# Side-chain swaps in a minibinder against the copper chaperone CopZ

The starting design was an 84-residue minibinder with four helices, the first two of which lay against the strands and adjoining loops of its target, the copper chaperone CopZ from Bacteroidota. Every structure and binding outcome described here was computed, not measured.

Target sequence: MYADTKQILIFKTNIRTPKDHHAVKNSLDTHQQISQWNIDMQDVDCVLRIESYQVKTHEIIALINSQGYQCSELE

Starting binder sequence: SIFREANELAQALFPEEPARRRFKREYLILSTLAASPRGREAAAQLQEFLDFAQRILRENGSPELRRRFESRFARAERLIRALQ

Here is the predicted structure of the unmutated complex.
């Protein structure tokens, strides 16, 4: 039995091009705790929105960093 | 899209950062949660947030600016109502 609490995480990134988007797509699509995500690549902050369950901000940051991109919470 | 709504509202309401970023972040969080199956509390919070934004726009925005964003506010309100 597990608690099913949806969380919305909002990040600033440098994922700006279709190539960048493709580079992170598989990691985000296959993550079992991420139900939906999208990136505003035309925004100055390249905002990444994550809908998730029991995923913490540092886990998303580490995942994006592992693909070679910057990621921090949008302030 | 949700990004376009957030960006346009934030830009219309706030001329400078960081208020613009803070509004955008909160709008994205609340509007996403309000659309979820269990979003009733988030819908109430989003409504308060939108009422505040509409008040700012009425007090400081031109009639043209208010008309431009009226449909976006109406859509957010419909979403909130559907969750209740």
């Amino acid at each position: 039995m597990y608690a099913d609490t949806k969380q919305i995480l909002i990040f600033k990134t440098n994922i700006r091009t279709p190539k960048d988007h493709h580079a992170v797509k598989n990691s985000l699509d296959t993550h079992q705790q991420i139900s939906q995500w999208n990136i505003d690549m035309q925004d100055v902050d390249c905002v990444l929105r994550i809908e998730s369950y029991q995923v913490k901000t540092h886990e998303i940051i580490a995942l994006i960093n592992s693909q070679g991109y910057q990621c921090s919470e949008l302030e | 899209s949700i990004f376009r709504e957030a960006n346009e509202l934030a830009q219309a309401l706030f001329p400078e950062e960081p208020a613009r970023r803070r509004f955008k972040r909160e709008y994205l969080i609340l509007s996403t949660l309000a659309a979820s199956p269990r979003g009733r509390e988030a819908a109430a919070q989003l409504q308060e947030f939108l009422d505040f934004a509409q008040r700012i726009l009425r007090e400081n925005g031109s009639p043209e600016l208010r008309r431009r964003f009226e449909s976006r506010f109406a859509r957010a309100e419909r979403l909130i109502r559907a969750l209740q």

Binder helix 2 supplied the hydrophobic centre of the interface, with L28, I29, T32 and L33 covering a patch formed by target I8 and I10. T32 also rested against target E51 and hydrogen-bonded to target R49. Earlier in that helix, K24 formed a salt bridge with target D43, while R25 lay against target L74 and hydrogen-bonded to its backbone. From helix 1, F3 nestled against target N38, I39, D40 and R49, and N7 hydrogen-bonded to target D40.

Each mutant was made from, and compared with, the working design, meaning the best design up to that point. Residues belong to the binder unless identified as the target's.

## 1. I29→Y and L33→V

Swapping I29→Y and L33→V gave a far poorer predicted binder than the starting design. On helix 2, I29 had covered target I8 and I10, and L33 had leaned on target I8. The mutant could not be placed reliably on CopZ. Tyrosine may have crowded this aliphatic patch, or the shorter valine may have left it partly uncovered, but the two effects were not separated.

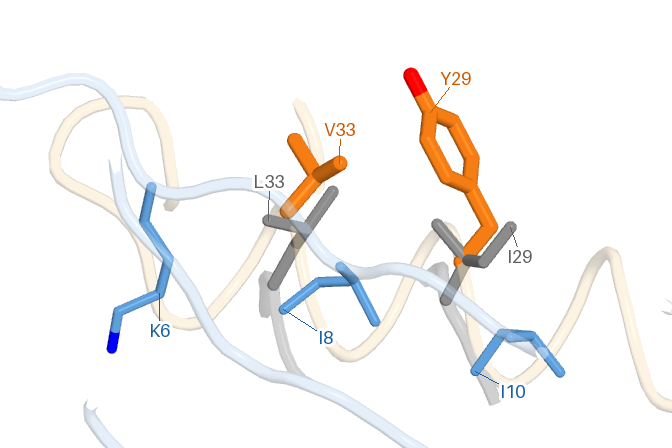
I29→Y and L33→V are overlaid on the earlier pose near target K6, I8 and I10, with old side chains in gray, new ones in orange and target residues in blue. Dashes in these pictures mark polar contacts in a single prediction; some don't hold up in repeat predictions, and the text doesn't count them.

## 2. R22→L and R25→E

The mutant carrying R22→L and R25→E, both on helix 2, ranked far lower. R22 had only grazed target E75, whereas R25 had both packed against target L74 and bonded to its backbone. No dependable complex emerged. Glutamate cannot donate hydrogen bonds as arginine does, and replacing positive charge with negative plausibly suited the target's acidic C-terminus poorly.

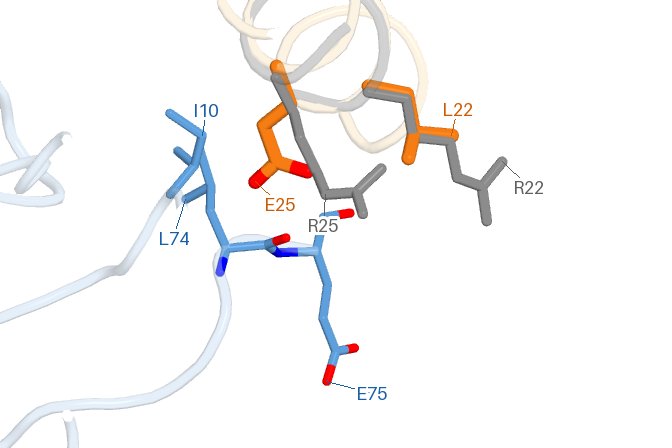
R25→E and R22→L are laid onto the earlier pose beside target I10, L74 and E75.

## 3. R40→P

With R40→P, the mutant ranked far higher and became the working design. Neither arginine nor proline at this position in helix 3 made a lasting contact with the target, although R21 on helix 2 now rested against target E75. Proline restricts the backbone and often fits well at the start of a helix, so it may have steadied the turn out of helix 2. The contacts alone do not explain so large a gain.

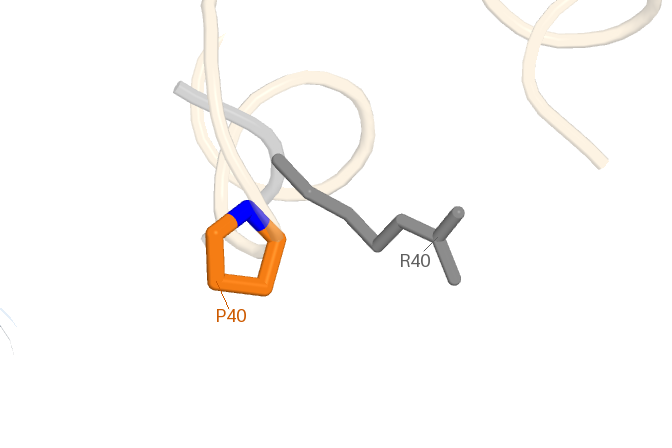
R40→P is shown with the old binder laid onto the new pose and no target residue close enough to draw.

## 4. K24→F and T32→N

Together, K24→F and T32→N were expected to reduce affinity sharply, and the binding pose became uncertain. Phenylalanine could not replace the salt bridge from K24 to target D43. Asparagine can form hydrogen bonds, but it lacks the methyl group and branched shape with which T32 had fitted against target I8 and E51 while bonding to target R49. Either change to helix 2 could have been responsible.

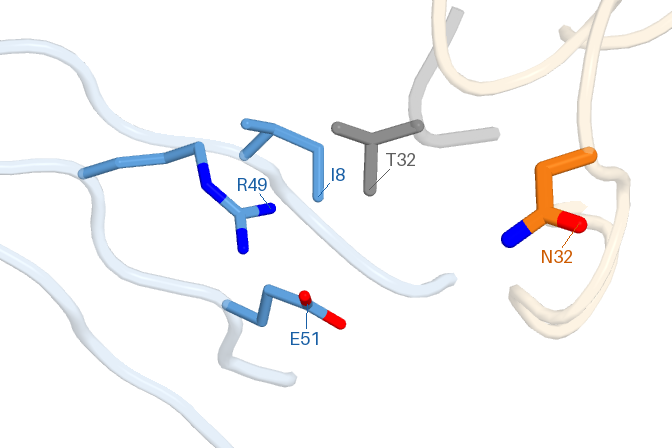
T32→N is superimposed on the earlier pose among target I8, R49 and E51.

## 5. S36→Q and N60→R

The pair S36→Q and N60→R came out ahead in the prediction, and both swaps joined P40 in the working design. In the loop after helix 2, S36 had scarcely reached target K6, whereas the longer glutamine hydrogen-bonded to it. Position 60 on helix 3 had no regular target partner before or after. The new bond is the likeliest source of the gain, though Q36 was not tested alone. Binder R38 also now sat near target K6, bringing like charges together.

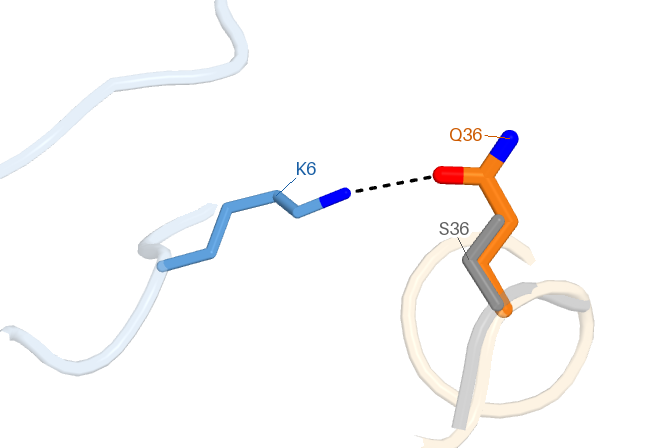
S36→Q is shown next to target K6.

## 6. F23→L, R38→V and L79→V

Combining F23→L, R38→V and L79→V produced a mutant that underperformed badly in silico and had no reliable pose. Valine removed the positive charge that loop residue R38 had held near target K6, which on electrostatics alone might have seemed helpful. F23 on helix 2 and L79 on helix 4 had no persistent target contacts, so shrinking them may have affected the binder's own packing.

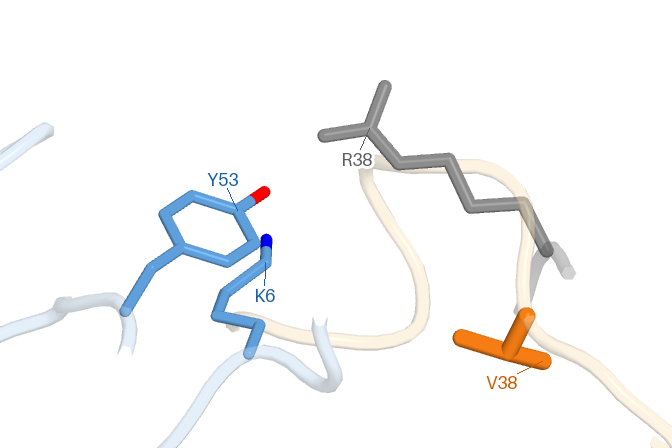
R38→V is laid onto the earlier pose near target K6 and Y53.

## 7. R38→V

On its own, R38→V ranked far lower than the working design. The prediction no longer settled on a trustworthy complex, so removing the like charge near target K6 was no benefit in this sequence. The branched valine may have changed how the loop sat within this particular binder, but the contacts offer no clear explanation.

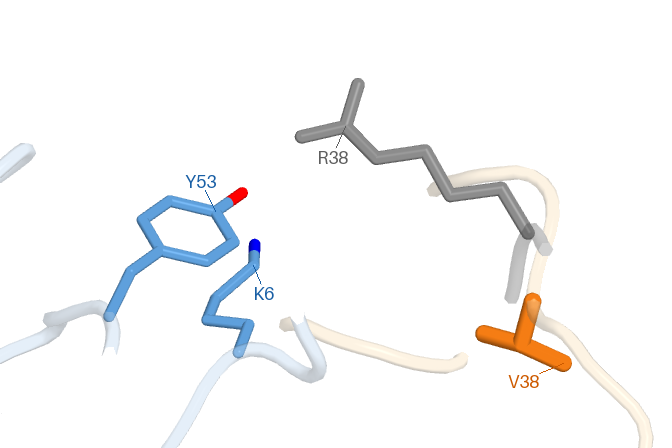
The single swap R38→V appears on the earlier pose with target K6 and Y53.

## 8. F23→L, R38→V and A44→G

A mutant with F23→L, R38→V and A44→G fell far behind in the prediction, without a credible placement on the target. Of the original residues, only R38 had a regular target neighbour, K6. Glycine in place of A44 may have loosened helix 3, but R38→V had already been enough to cause a large drop in this background.

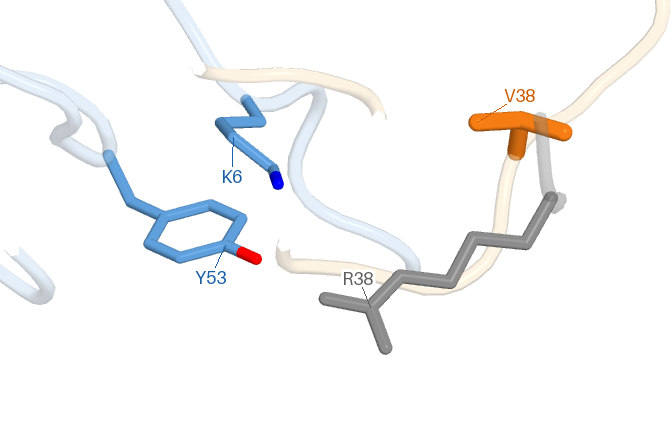
Target K6 and Y53 are drawn beside R38→V, overlaid on the earlier pose.

## 9. F23→L and F52→Y

F23→L with F52→Y made a much poorer predicted binder, whose position on CopZ was unresolved. Neither phenylalanine, on helices 2 and 3 respectively, had consistently touched the target. Losing one aromatic ring or adding a hydroxyl to the other could have disturbed packing between the binder's helices, although the interface gives no direct evidence of this.

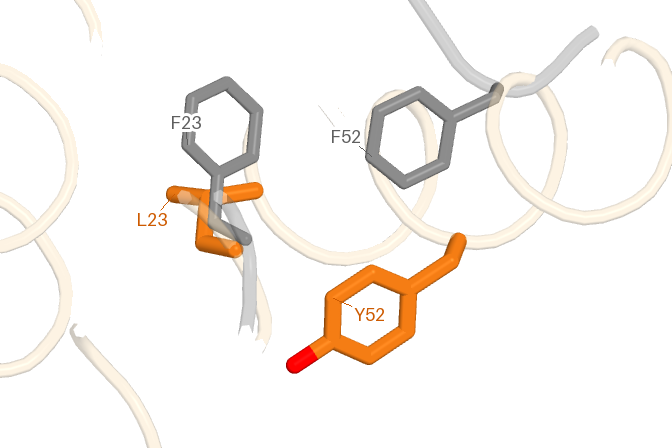
F23→L and F52→Y are shown with no target residue near enough to include.

## 10. P18→S, E26→N and Q45→F

The swaps P18→S, E26→N and Q45→F were expected to reduce affinity greatly, and no convincing pose was found. Loop residue P18 had brushed target E75, Q45 on helix 3 had brushed target T5, and E26 on helix 2 had no stable target contact. With so little direct contact at stake, the cause may have been structural, since serine frees a backbone that proline restrains and asparagine favors helices less than glutamate does.

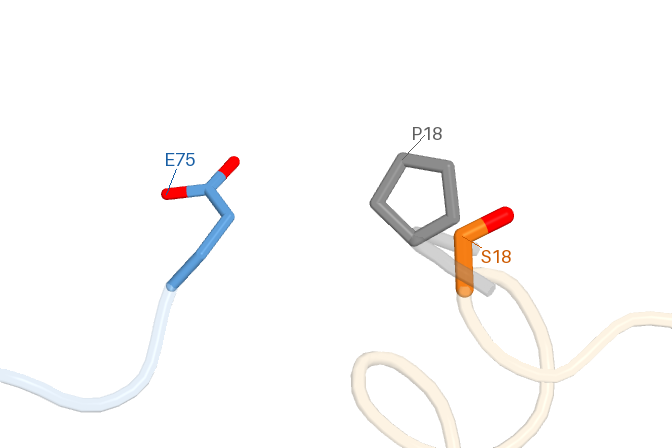
P18→S is shown beside target E75.

## 11. A34→L

The A34→L mutant ranked far lower. Neither residue at this position near the end of helix 2 held a target contact, yet the interface changed around it. I29 lost its packing against target I10, and two other contacts of the working design disappeared: I2 against target R49, and a hydrogen bond from E41 to target T5. R38 gained a hydrogen bond to target Y53. The bulkier leucine probably shifted how the helices sat on the target.

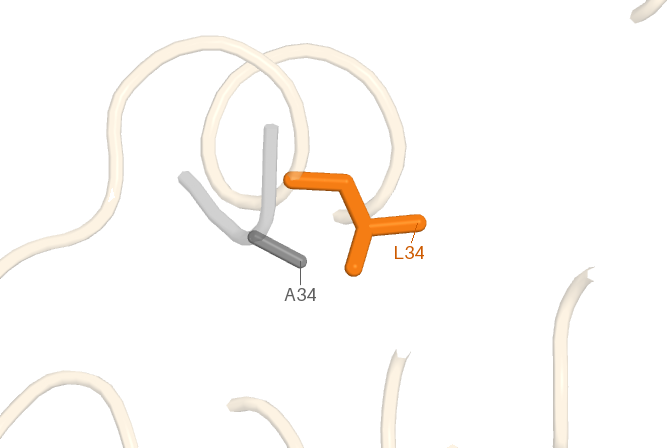
A34→L appears without target residues, none being close enough to draw.

## 12. P18→E and R38→V

Pairing the loop swaps P18→E and R38→V left the mutant far behind in the prediction, with no well-defined complex. Glutamate put a negative charge where proline had lightly touched target E75, and valine removed the arginine near target K6. Because R38→V alone had fared similarly, the effect of the glutamate cannot be judged.

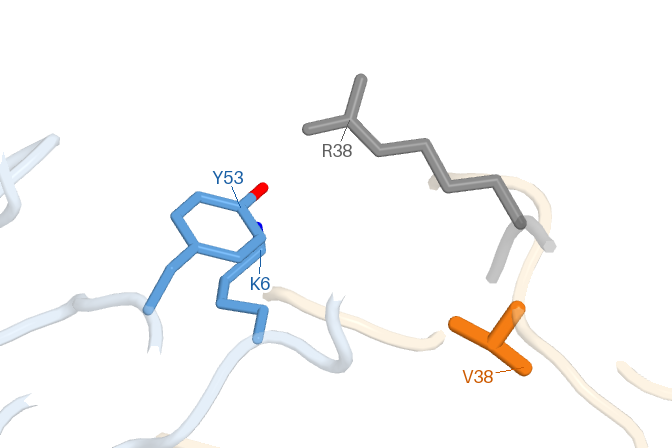
R38→V is superimposed on the earlier pose alongside target K6 and Y53.

## 13. N7→I, K24→Y and I29→T

With N7→I, K24→Y and I29→T, the binder heavily underperformed in silico and could not be positioned with confidence. All three swaps altered direct contacts. Isoleucine could not reproduce the hydrogen bond from N7 to target D40, and tyrosine lacked the charge that had paired K24 with target D43. Threonine offered target I8 and I10 a smaller, more polar surface than I29 had. Each is a plausible cost, but their shares are unknown.

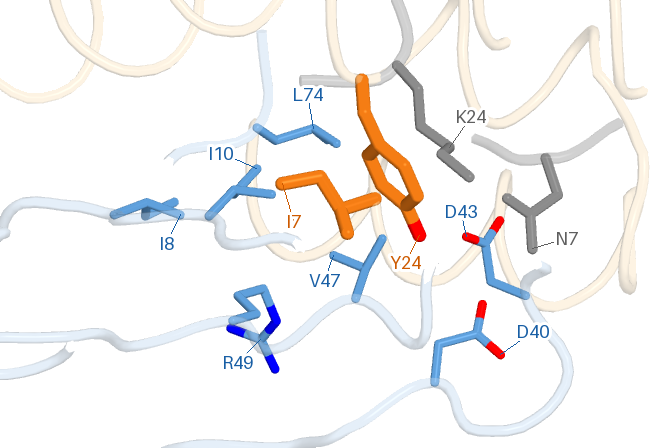
K24→Y and N7→I are shown with target I8, I10, D40, D43, V47, R49 and L74.

## 14. N7→K, P18→K and R38→D

The combination N7→K, P18→K and R38→D ranked about level with the working design and was not carried forward. On helix 1, K7 replaced the hydrogen bond to target D40 with a salt bridge and also lay against target D43, a natural match for this acidic loop. K18 lost proline's slight touch on target E75, and D38 made no lasting contact with target K6 despite its opposite charge.

Elsewhere, target D45 gained packing from R21 and a salt bridge from K24, while I2 left target R49 and E41 lost its bond to target T5. The gains and losses may have cancelled, so added salt bridges did not by themselves ensure a better prediction.

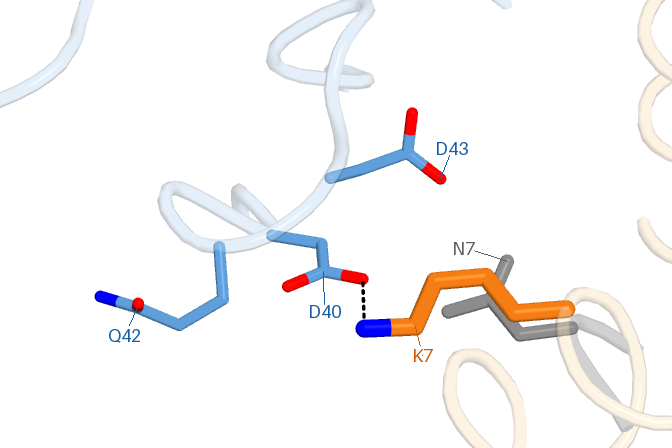
N7→K is shown facing target D40, Q42 and D43.

## 15. F23→L and E70→A

Introducing F23→L and E70→A yielded a far poorer predicted binder with no dependable pose. Neither F23 on helix 2 nor E70 on helix 4 had engaged the target steadily, so the contacts do not account for the result. Every mutant containing F23→L had dropped steeply, which suggests a structural role for the ring, although that swap was never made alone.

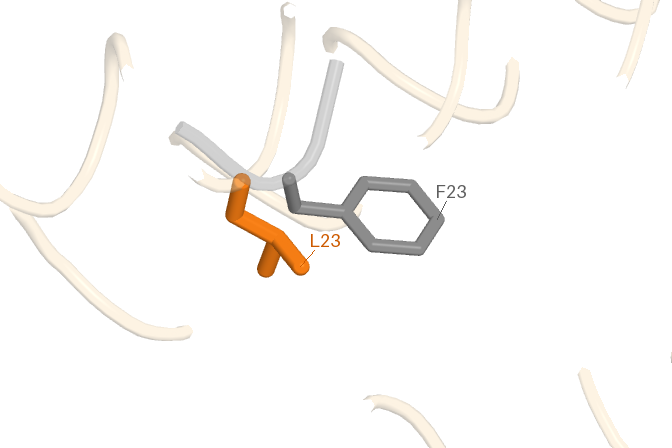
F23→L is shown with no target residue within drawing distance.

## 16. L57→V

The single swap L57→V was expected to reduce affinity substantially. Position 57 on helix 3 had no sustained target contact with either side chain, but I2 came away from target R49 and E41 no longer bonded to target T5. Those contacts had also vanished in mutant 14 with no net penalty, so they are an incomplete explanation. Valine is shorter and less suited to helices than leucine, and may have supported the fold less well.

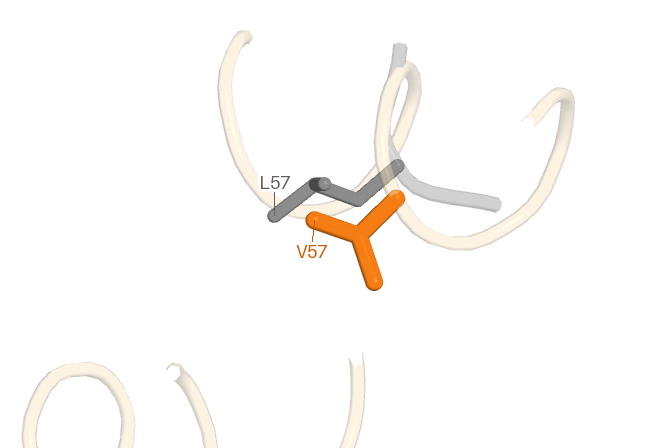
L57→V is pictured with no target residue close enough to appear.

## 17. I2→Y

I2→Y came out behind in the prediction. At the start of helix 1, tyrosine lay against target R49, as isoleucine had. Farther away, Q36 lost its hydrogen bond to target K6, and R38 was no longer close to that lysine. The larger ring may have nudged the binder enough to loosen the contact at the loop.

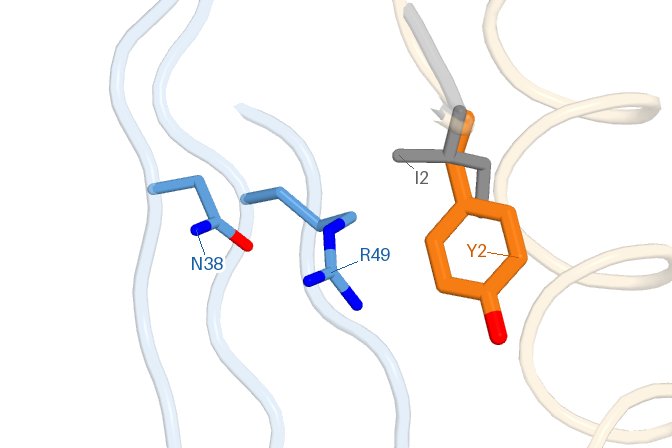
I2→Y is shown alongside target N38 and R49.

## 18. A19→G, E26→A and R38→V

The mutant with A19→G, E26→A and R38→V outperformed the working design in silico and replaced it. None of the new side chains held a target contact, and valine ended the proximity of like charges between R38 and target K6. R21 gave up a hydrogen bond to the backbone of target E75 and gained packing and a salt bridge with target D45, although this brought it near the positive target K12. I2 lost contact with target R49, as did E41 with target T5.

R38→V had been strongly unfavorable alone, so its effect evidently depended on one or both accompanying swaps. Glycine in the loop before helix 2, or removal of the glutamate within that helix, may have let R21 and its surroundings settle differently.

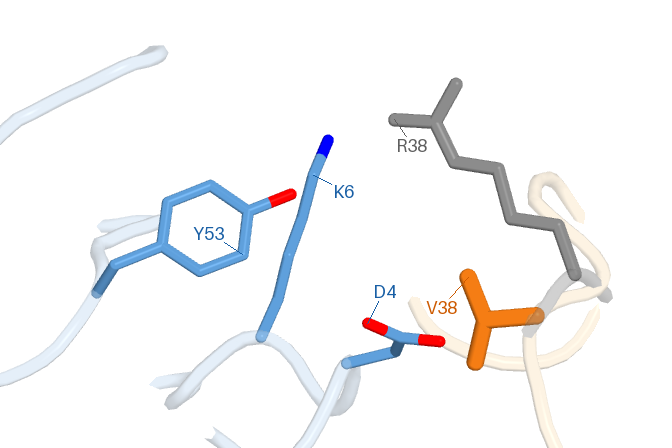
R38→V is shown with target D4, K6 and Y53.

## 19. V38→R and Q45→F

Applying V38→R and Q45→F to the new working design gave a mutant that ranked far lower. The restored arginine pressed against target K6, again pairing like charges. On helix 3, phenylalanine lost the glancing contacts that Q45 had made with target T5 and K6. Repulsion may have mattered in this background, but Q45→F had also been part of the steep drop in mutant 10, and neither swap can be blamed alone.

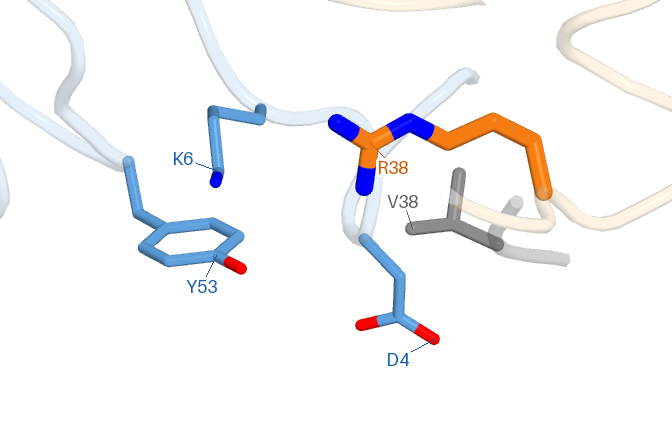
V38→R is shown near target D4, K6 and Y53.

## The resulting design

The best design overall was mutant 18, which carried A19→G, E26→A, S36→Q, R38→V, R40→P and N60→R. It was a far better predicted binder than the starting design, and its interface was modelled with confidence.

Final binder sequence: SIFREANELAQALFPEEPGRRRFKRAYLILSTLAAQPVGPEAAAQLQEFLDFAQRILRERGSPELRRRFESRFARAERLIRALQ

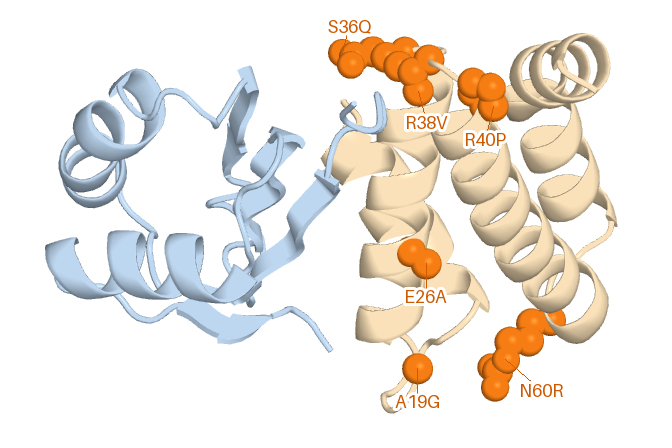
The whole final complex is shown with the target in pale blue, the binder in pale orange and the side chains that differ from the start as orange spheres.

## What CopZ wants from a binder

The predictions favor an aliphatic helix face over target I8 and I10, supplied here by L28, I29 and L33. Beside it, position 32 suits a small residue such as threonine that can both pack and hydrogen-bond to target R49. The aromatic F3 covers the neighbouring surface formed by target N38, I39, D40, V47 and R49. F3 and L28 were never swapped, so their importance is inferred from contacts alone.

Around this centre, the favored design meets the target's acidic loop with polar and positive side chains. N7 bonds to target D40, where lysine was also tolerated in combination, K24 pairs with target D43, and R21 pairs with target D45. The long R25 lies across target I10 and L74. At the other edge, a neutral glutamine at position 36 reaches target K6.

The predictions disfavored combinations that reshaped the aliphatic face or removed the positive charges at positions 24 and 25. Positions outside the interface mattered too: proline was strongly favored at 40, while leucine at 34 and valine at 57 are best avoided, as, less certainly, are leucine at 23 and phenylalanine at 45. Valine at 38 was favored only together with G19 and A26, so these three are best kept as a set.